# A helical minibinder on an exonuclease surface

The surface covered by the binder, on an exonuclease from Alphaproteobacteria, combined a cluster of acidic side chains, a neighbouring hydrophobic patch and a rim of loops. The 71-residue minibinder laid its first helix across it, flanked by two others. All complexes were modeled and all binding outcomes predicted from them, not measured.

Target sequence: MKIVVLDFETADTGADSACALGVVQIENGQICEEKAYLIRPPRRIFHFTHIHGLTWQHVCDAPTFKELLPTITGHFTGADFMAAHNAAFDRKVLLTCMGKAGHTPPSLGTLCTVQLARQAWGIYPTTLPAVCSHFNIALQHHDALSDARACARIITKAIEEDFPIERAKLNPPSYRVQMAAR

Starting binder: MSDEEEGIEALRFLMDQASKMMQRGASKDAVRRMLRVIRDLVREIGSEEARRIYNEFRSYYAEEFPEYFNQ

Predicted complex (target, then binder):
């Protein structure tokens, strides 16, 4: 089983505004590859520097998502799942960036480590720092690779305990459900 | 896709972004600024669907993360 764990940082409120990506691959319950990417987003004005510390100056010379696409898609070769902490966000960013680059996104199931931590251990609140504190997992400030690695460690912990991780598939909250016509 | 449908899709993504911020333990100031952006978009869309989605989002997260919704 291969799981590709992602963490995106975004520059602005657009789903295409990825400016950093951490990738961690899990194969057969073991972390086997970790990569970090800076990404030049499509617009220069940053709205979230106060969260992740990145500015246009940090990424202005980085490749675009389209330029990184062969490398990024290479991580998904043979993957059974993608995963993230609050995975609806990272999935939307990935699909939007791939679509704008003219690439068909991988047809993968998506695991959410928020759902995993709740179902496996009943941890509330289920913030990434709270789950990491529960397991003494190191978490470095404002680093996409550190966040992706923390998520990967959460998944490997669940696998070590024989928890059926496929139960942690992304389950959209009620506010995402369209109201049925009457 | 209609303008309302595009607005609703943008609204859902901003709510996913706010959720990600809360799940990462972002500061009260950061989350409250994003919540204001969300409320402004709800007002701009102006539809019952946008208001319903916002009210459900707020109810869901105010229970789990009351610190971002307290005045």
């Amino acid at each position: 089983m291969k799981i590709v764990v992602l963490d995106f940082e975004t520059a602005d409120t657009g789903a295409d505004s990825a400016c950093a990506l951490g990738v961690v691959q899990i194969e057969n319950g073991q972390i086997c590859e970790e990569k970090a990417y800076l990404i030049r987003p499509p617009r220069r004005i940053f709205h979230f520097t106060h969260i992740h510390g990145l500015t246009w100056q940090h990424v202005c010379d980085a490749p675009t998502f389209k330029e990184l696409l062969p490398t990024i898609t290479g991580h998904f070769t043979g993957a059974d799942f993608m995963a993230a902490h609050n995975a609806a966000f990272d999935r939307k960013v990935l699909l939007t960036c791939m679509g704008k680059a003219g690439h068909t996104p991988p047809s993968l199931g998506t695991l959410c480590t928020v759902q995993l931590a709740r179902q496996a251990w009943g941890i509330y609140p289920t913030t990434l720092p709270a789950v990491c504190s529960h397991f003494n997992i190191a978490l470095q400030h404002h680093d996409a690779l550190s966040d992706a690695r923390a998520c990967a460690r959460i998944i490997t912990k669940a696998i070590e305990e024989d928890f059926p991780i496929e139960r942690a598939k992304l389950n959209p909250p009620s506010y995402r459900v369209q109201m049925a016509a009457r | 896709m209609s303008d309302e449908e595009e607005g609703i899709e943008a609204l859902r993504f901003l709510m996913d972004q706010a959720s990600k911020m809360m799940q990462r333990g972002a500061s009260k100031d950061a989350v409250r600024r994003m919540l204001r952006v969300i409320r402004d978009l709800v007002r701009e869309i102006g539809s019952e669907e946008a208001r319903r989605i916002y009210n459900e989002f707020r109810s869901y997260y105010a229970e789990e993360f009351p610190e971002y919704f307290n005045q």

Each variant was built on the baseline, the best design so far, and compared with it. Mutated residues belong to the binder, and the partners they touched belong to the target.

## The first helix and the rim

Asp16 to Trp was paired with Gln23 to Trp. Asp16 had touched the target's Asn86 and Phe89 and formed a salt bridge with Arg176, while Gln23 had met Asn86, Val114 and Leu128. The variant was likely a far poorer binder than the baseline. Both rings found contacts, but the salt bridge vanished and the binder shifted, suggesting that the combined bulk fitted badly.

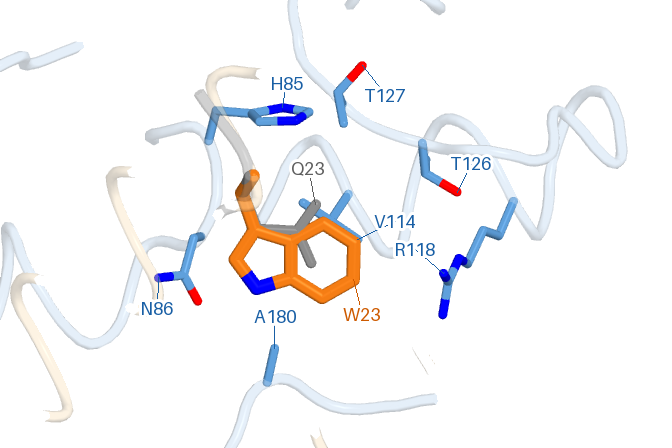
Gln23 to Trp near the target's Asn86, Val114 and Arg118, with the old side chain gray, the new one orange and target residues blue. These views use one predicted model apiece and draw its polar contacts as dashes; a bond that most other predictions lack is treated as absent in the text.

Phe65 to Lys replaced a loop residue resting on the target's Thr127. Predicted binding was severely impaired. The lysine gave up that contact and lay near the target's Arg118, where like charges probably repelled.

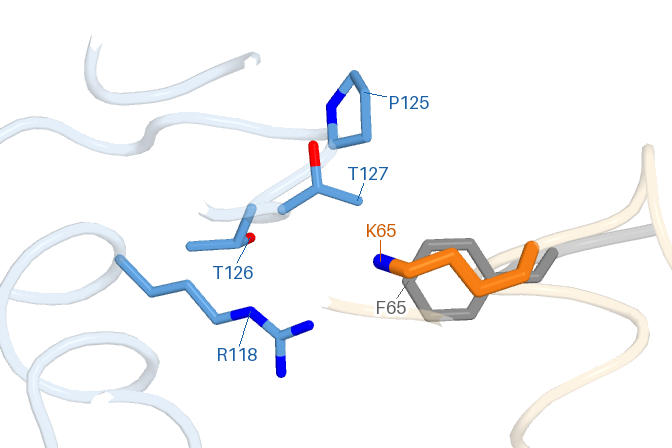
Phe65 to Lys beside the target's Arg118 and Thr127.

Phe57 to Leu changed a third-helix residue lying against the target's Tyr175. It rendered the binder less potent in the prediction. Leucine made no lasting target contact, perhaps lacking the ring's reach and flat face.

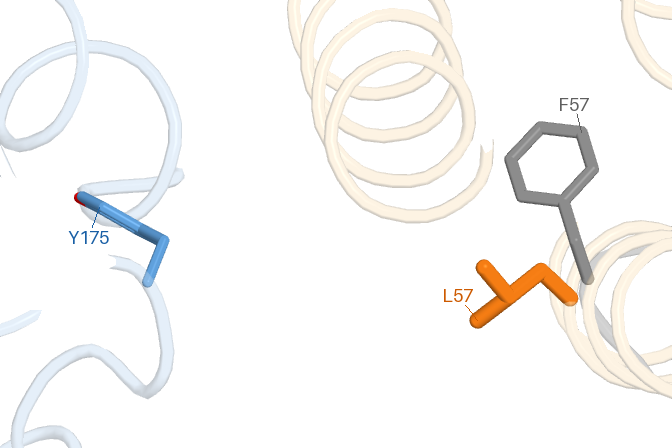
Phe57 to Leu by the target's Tyr175.

## The acidic cluster and its surroundings

Lys20 to Trp came with Met22 to Phe. Lys20 had bridged the target's Asp7 and Asp90, hydrogen-bonded to the His85 backbone and touched Phe89; Met22 had only grazed Thr127. Binding was expected to decrease sharply. Trp20 met Ile51 and Phe89, while Phe22 stayed marginal. Losing both salt bridges was the likeliest cause, though the pairing left this unproven.

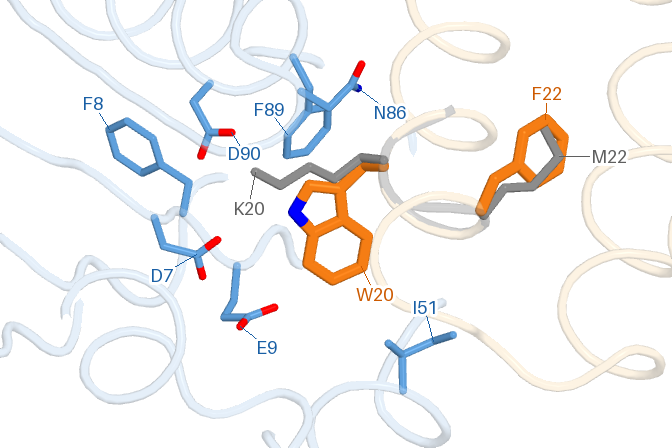
Lys20 to Trp and Met22 to Phe, with the target's Asp7, Ile51, Phe89 and Asp90.

Phe13 to Glu was combined with Asp16 to Trp. Phe13 had nestled among the target's Thr13, Gly14, Ala15, Phe89, Lys92 and Val93, near Asp16's contacts with Phe89 and Arg176. Predicted engagement faded greatly, and the binder could not be placed reliably. A charge in this largely nonpolar niche was plausibly costly, but Trp16 may have contributed.

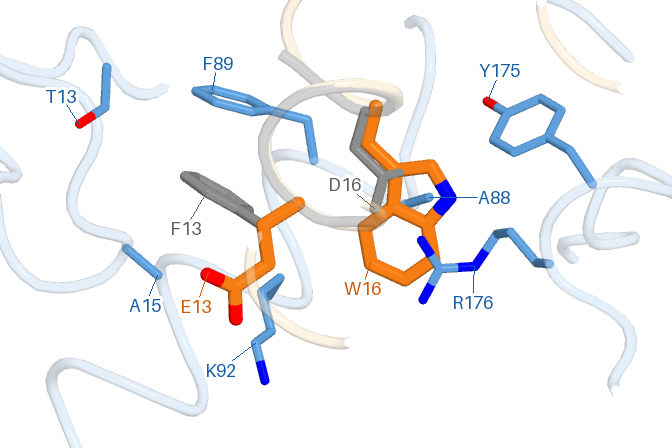
Phe13 to Glu and Asp16 to Trp, laid onto the earlier pose by the target's Thr13, Phe89 and Arg176.

Glu9 to Asp shortened the binder's salt-bridge partner for the target's Lys92, while Phe57 to Leu again removed the ring beside Tyr175. Carrying both, the binder was predicted to bind worse than the baseline. Asp9 kept the bridge and Leu57 lost its contact. Since Leu57 alone had fared similarly, it probably explained the decline.

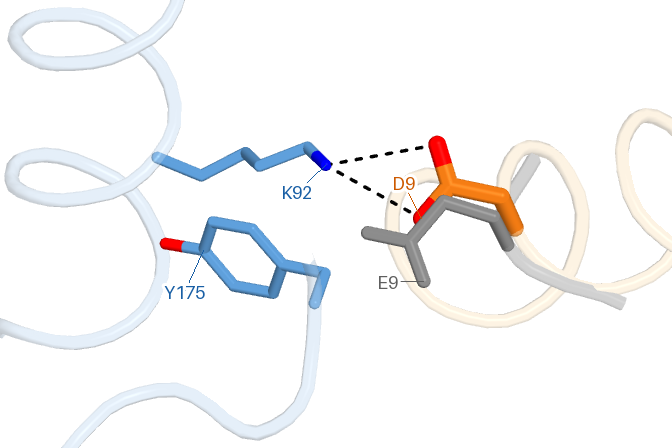
Glu9 to Asp, with the target's Lys92 and Tyr175.

Arg24 to Lys altered a residue that had bridged the target's Asp7, Glu9 and Asp147 and hydrogen-bonded to the Phe8 backbone. This was likely a better binder, and it became the baseline. Lysine kept all three bridges, fitted against Asp147 and bonded through its backbone to His141. Its compact charged tip may have suited the cluster better than arginine's broad one.

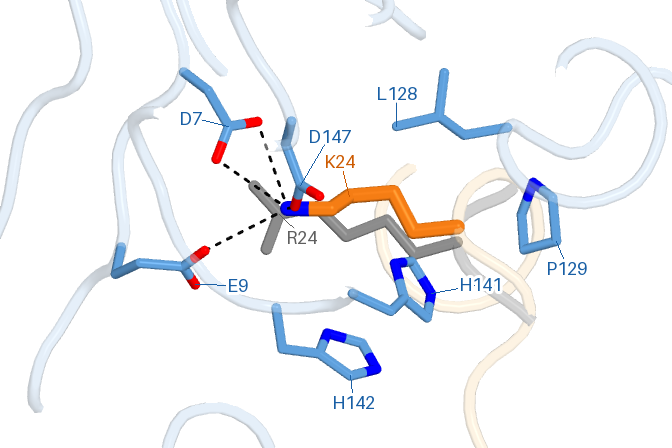
Arg24 to Lys among the target's Asp7, Glu9, His141 and Asp147.

Gln23 to Ser and Lys24 to Ser shortened the residues facing the target's Asn86 and Val114 and its acidic cluster, respectively. Modeled binding was greatly impaired. Ser23 still met Asn86 but lost Val114, and Ser24 kept only the backbone bond to His141. The missing salt bridges probably mattered most.

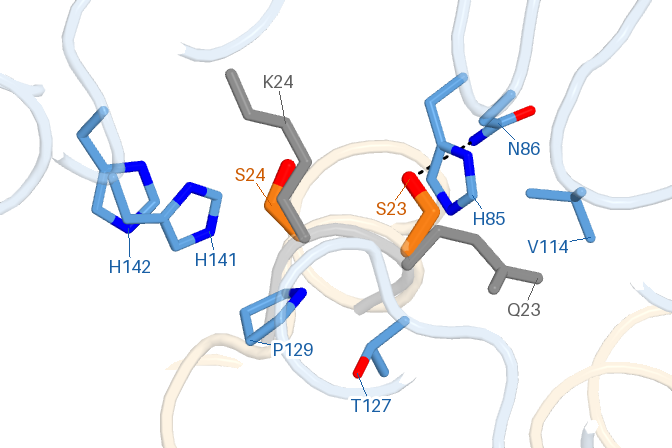
Gln23 to Ser and Lys24 to Ser near the target's Asn86, Val114 and His141.

Lys20 to Leu removed the charge between the target's Asp7 and Asp90, and Phe65 to His changed the ring on Thr127. The pair rendered the binder far less potent in the prediction, with no dependable placement. Leucine could not pair with acids, a plausible cause, although His65's share was unknown.

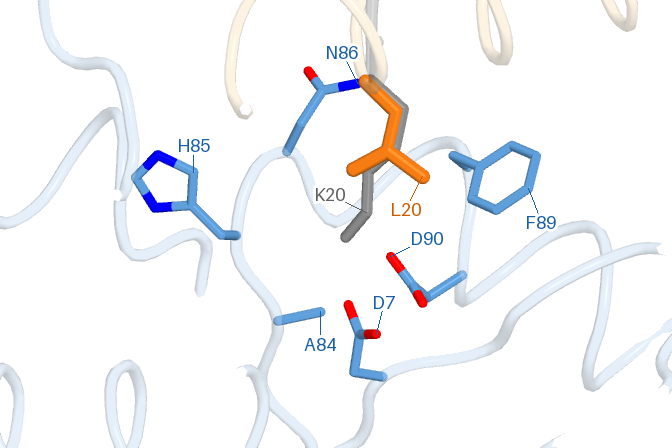
Lys20 to Leu, laid onto the earlier pose near the target's Asp7 and Asp90.

Phe13 to Ile changed the occupant of the niche beside the target's Phe89. It came with Glu64 to Asn, at a residue that had bridged Arg118 and bonded to the Thr126 backbone. Binding was expected to fall steeply. No trustworthy arrangement emerged, so neither the lost ring nor the lost charge could be singled out.

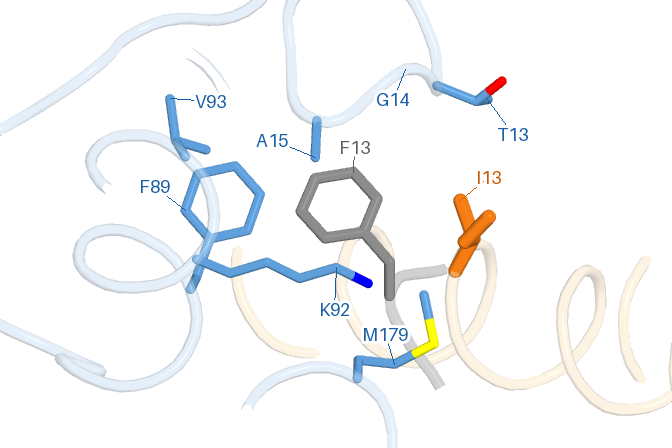
Phe13 to Ile by the target's Thr13, Phe89, Lys92 and Val93.

Gln17 to Arg changed a residue touching the target's Thr10, Phe48 and Phe89, while Lys24 to Arg restored the original side chain at the acidic cluster. Engagement likely weakened. Arg17 retained glutamine's contacts, and Arg24 kept the salt bridges but lost the close fit against Asp147 and the His141 bond. Given the earlier comparison at position 24, the reversion may have sufficed to explain this.

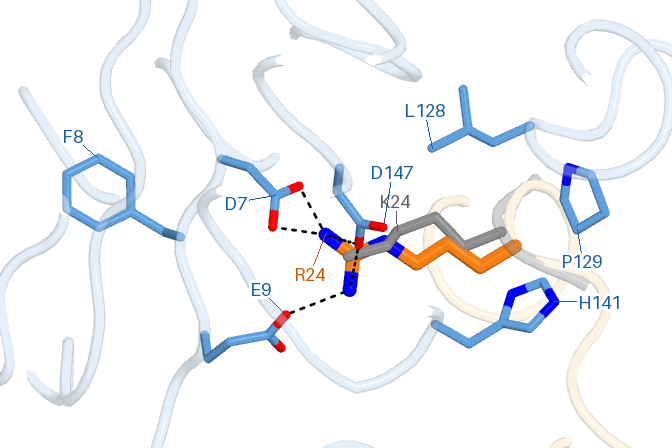
Lys24 to Arg among the target's Asp7, Glu9 and Asp147.

## The flanking helices and the central contacts

Ile38 to Val trimmed a second-helix residue with no persistent target contact, and Glu56 to Ala removed a hydrogen bond to the target's Ser174. Carrying both, the binder was predicted to bind better, and it became the baseline. Val38 still made no steady contact, whereas Ala56 settled against Tyr175. A small nonpolar group may have suited that ring, but neither mutation was tested alone.

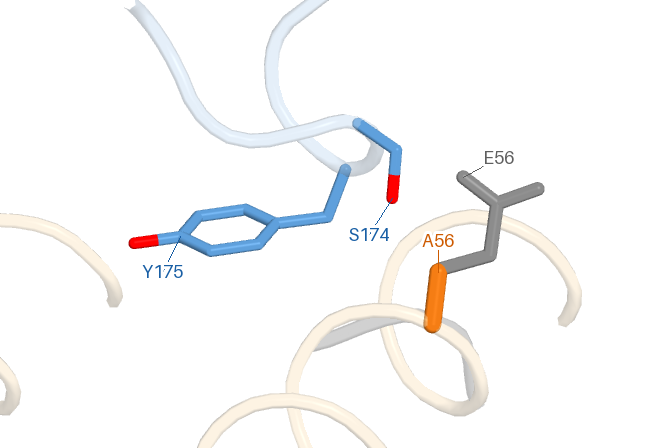
Glu56 to Ala beside the target's Ser174 and Tyr175.

Lys20 to Arg kept the positive charge facing the target's Asp7 and Asp90. The variant was likely a much poorer binder. Arginine retained both bridges, added one to the target's Glu9 and exchanged the His85 backbone bond for one to Phe8. The contacts did not explain the loss, though the site may have required lysine's shape as well as its charge.

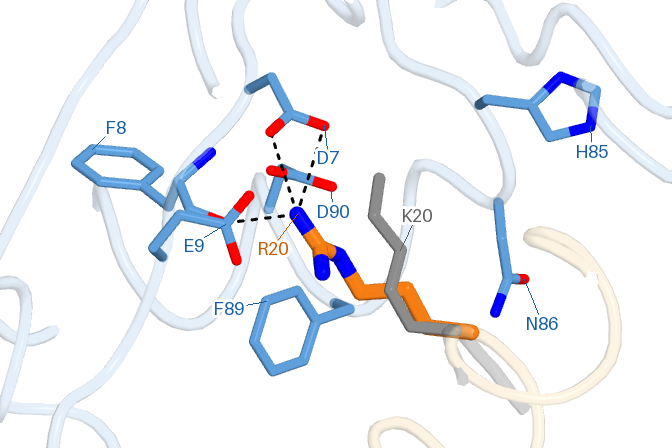
Lys20 to Arg among the target's Asp7, Glu9, His85 and Asp90.

Met34 to Gly and Phe57 to Val reduced side chains that had leaned on the target's Phe48 and Tyr175, respectively. Predicted binding was heavily impaired. Both contacts disappeared, probably costing support on both flanks, and glycine may also have loosened the second helix.

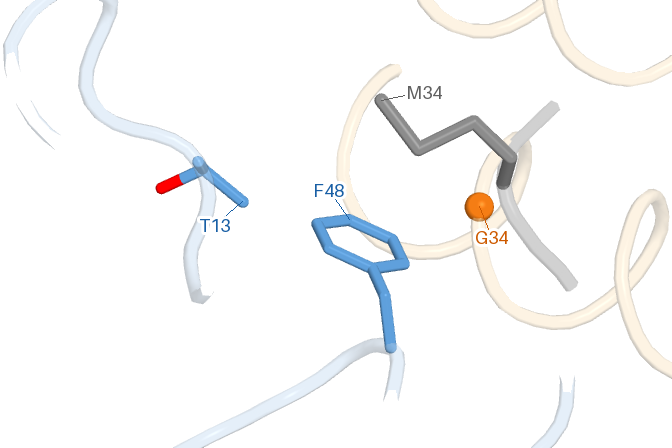
Met34 to Gly near the target's Thr13 and Phe48.

Gln23 to Arg, beside the target's Asn86 and Val114, accompanied Phe57 to Gly, beside Tyr175. They rendered the binder much less potent in the model. Arg23 kept its neighbours but brought positive charge near the target's Arg118, and Gly57 lost the tyrosine. Repulsion and lost packing could both have contributed.

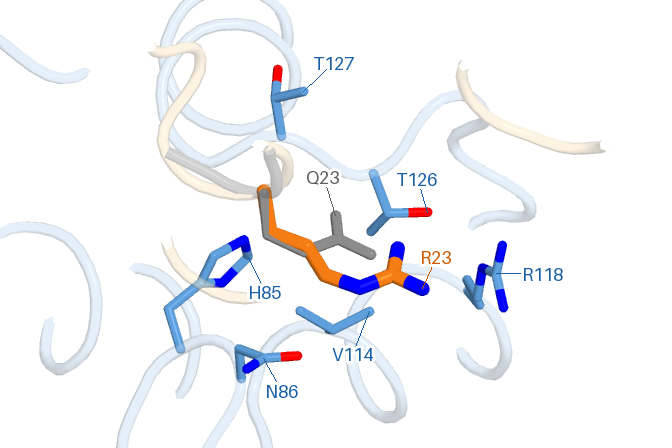
Gln23 to Arg near the target's Asn86, Val114 and Arg118.

## The hydrophobic patch and the edges

Asp16 to Gly removed a side chain touching the target's Phe89 and Arg176, while Ala56 to Ser added a hydroxyl beside Tyr175. Binding was expected to decrease markedly. Gly16 only brushed Asn86 and Phe89, and Ser56 lost its contact. Reduced packing, perhaps with a less stable first helix, was a likely reason.

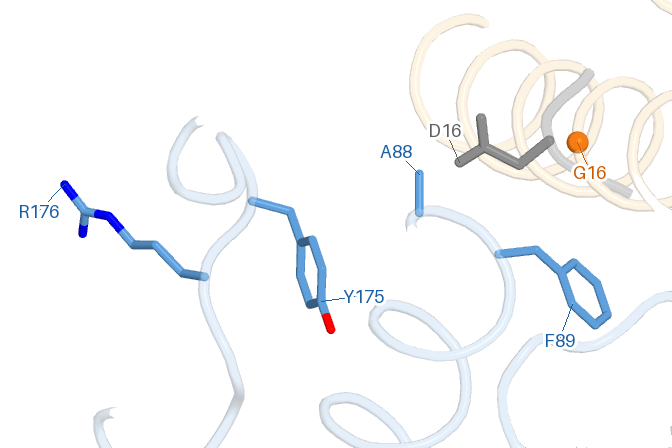
Asp16 to Gly beside the target's Phe89 and Arg176.

Ala26 to Glu changed a loop residue without a regular target partner. Engagement likely remained steady, and the mutation was not retained. Glutamate gained a hydrogen bond to the target's His142, which perhaps offered little over bonding to water.

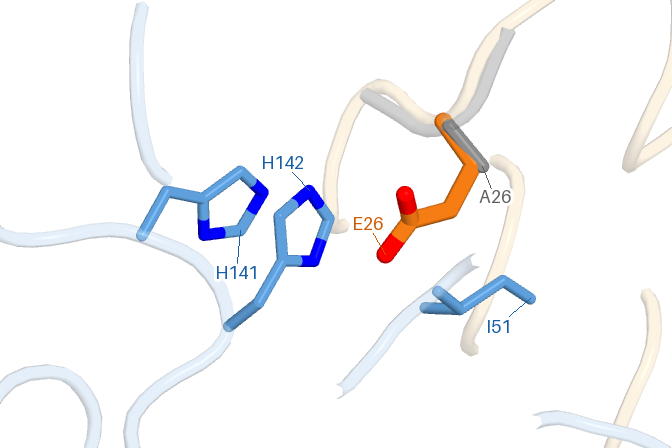
Ala26 to Glu near the target's His141 and His142.

Asp16 to Leu was paired with Gln17 to Ile. Both old residues had touched the target's Phe89; Asp16 had also bridged Arg176, and Gln17 had met Phe48 and bonded to Thr10. Carrying both, the binder was predicted to bind better, and it became the baseline. Leu16 lay against Ala88, Phe89 and Lys92, and Ile17 against Thr13, Phe48 and Phe89. Together they probably buried enough nonpolar surface to outweigh the lost polar bonds.

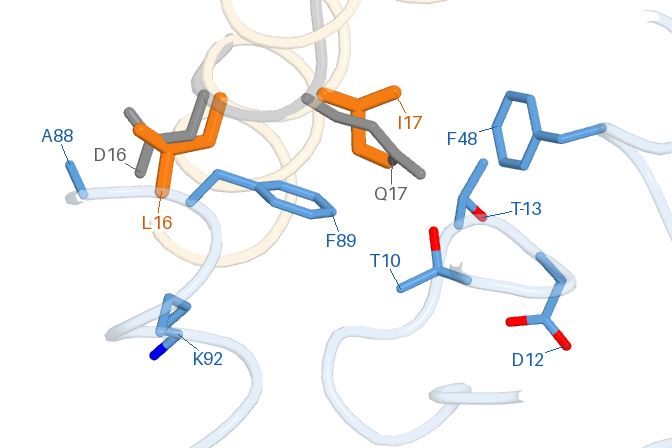
Asp16 to Leu and Gln17 to Ile around the target's Thr13, Phe48, Ala88 and Phe89.

## The interface as a whole

The best design carried Leu16, Ile17, Lys24, Val38 and Ala56. Its interface was modeled with confidence, and it was predicted to bind far better than the starting binder.

Final binder: MSDEEEGIEALRFLMLIASKMMQKGASKDAVRRMLRVVRDLVREIGSEEARRIYNAFRSYYAEEFPEYFNQ

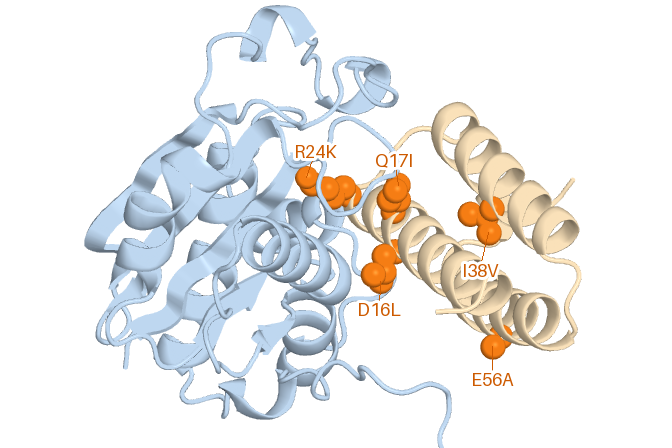
The final complex, with the target pale blue, the binder pale orange and side chains that differ from the start as orange spheres.

The predictions favored lysines at binder positions 20 and 24 against the target's acidic cluster, each preferred to arginine. Around the target's Phe89, they favored the binder's Phe13 with the medium-sized nonpolar pair Leu16 and Ile17. On the flanks, they supported Phe65 by the target's Thr127 and Phe57 by its Tyr175, although the latter contact was not evident in the final model. Ala56 was favored only in company with Val38, and the case for keeping Gln23, Met34 and Glu64 likewise rested on paired mutations.

The predictions argued against removing either lysine's charge, placing positive charge near the target's Arg118, or shrinking Phe57. Every variant with tryptophan or glycine in the first helix also fared poorly, though each carried a second mutation.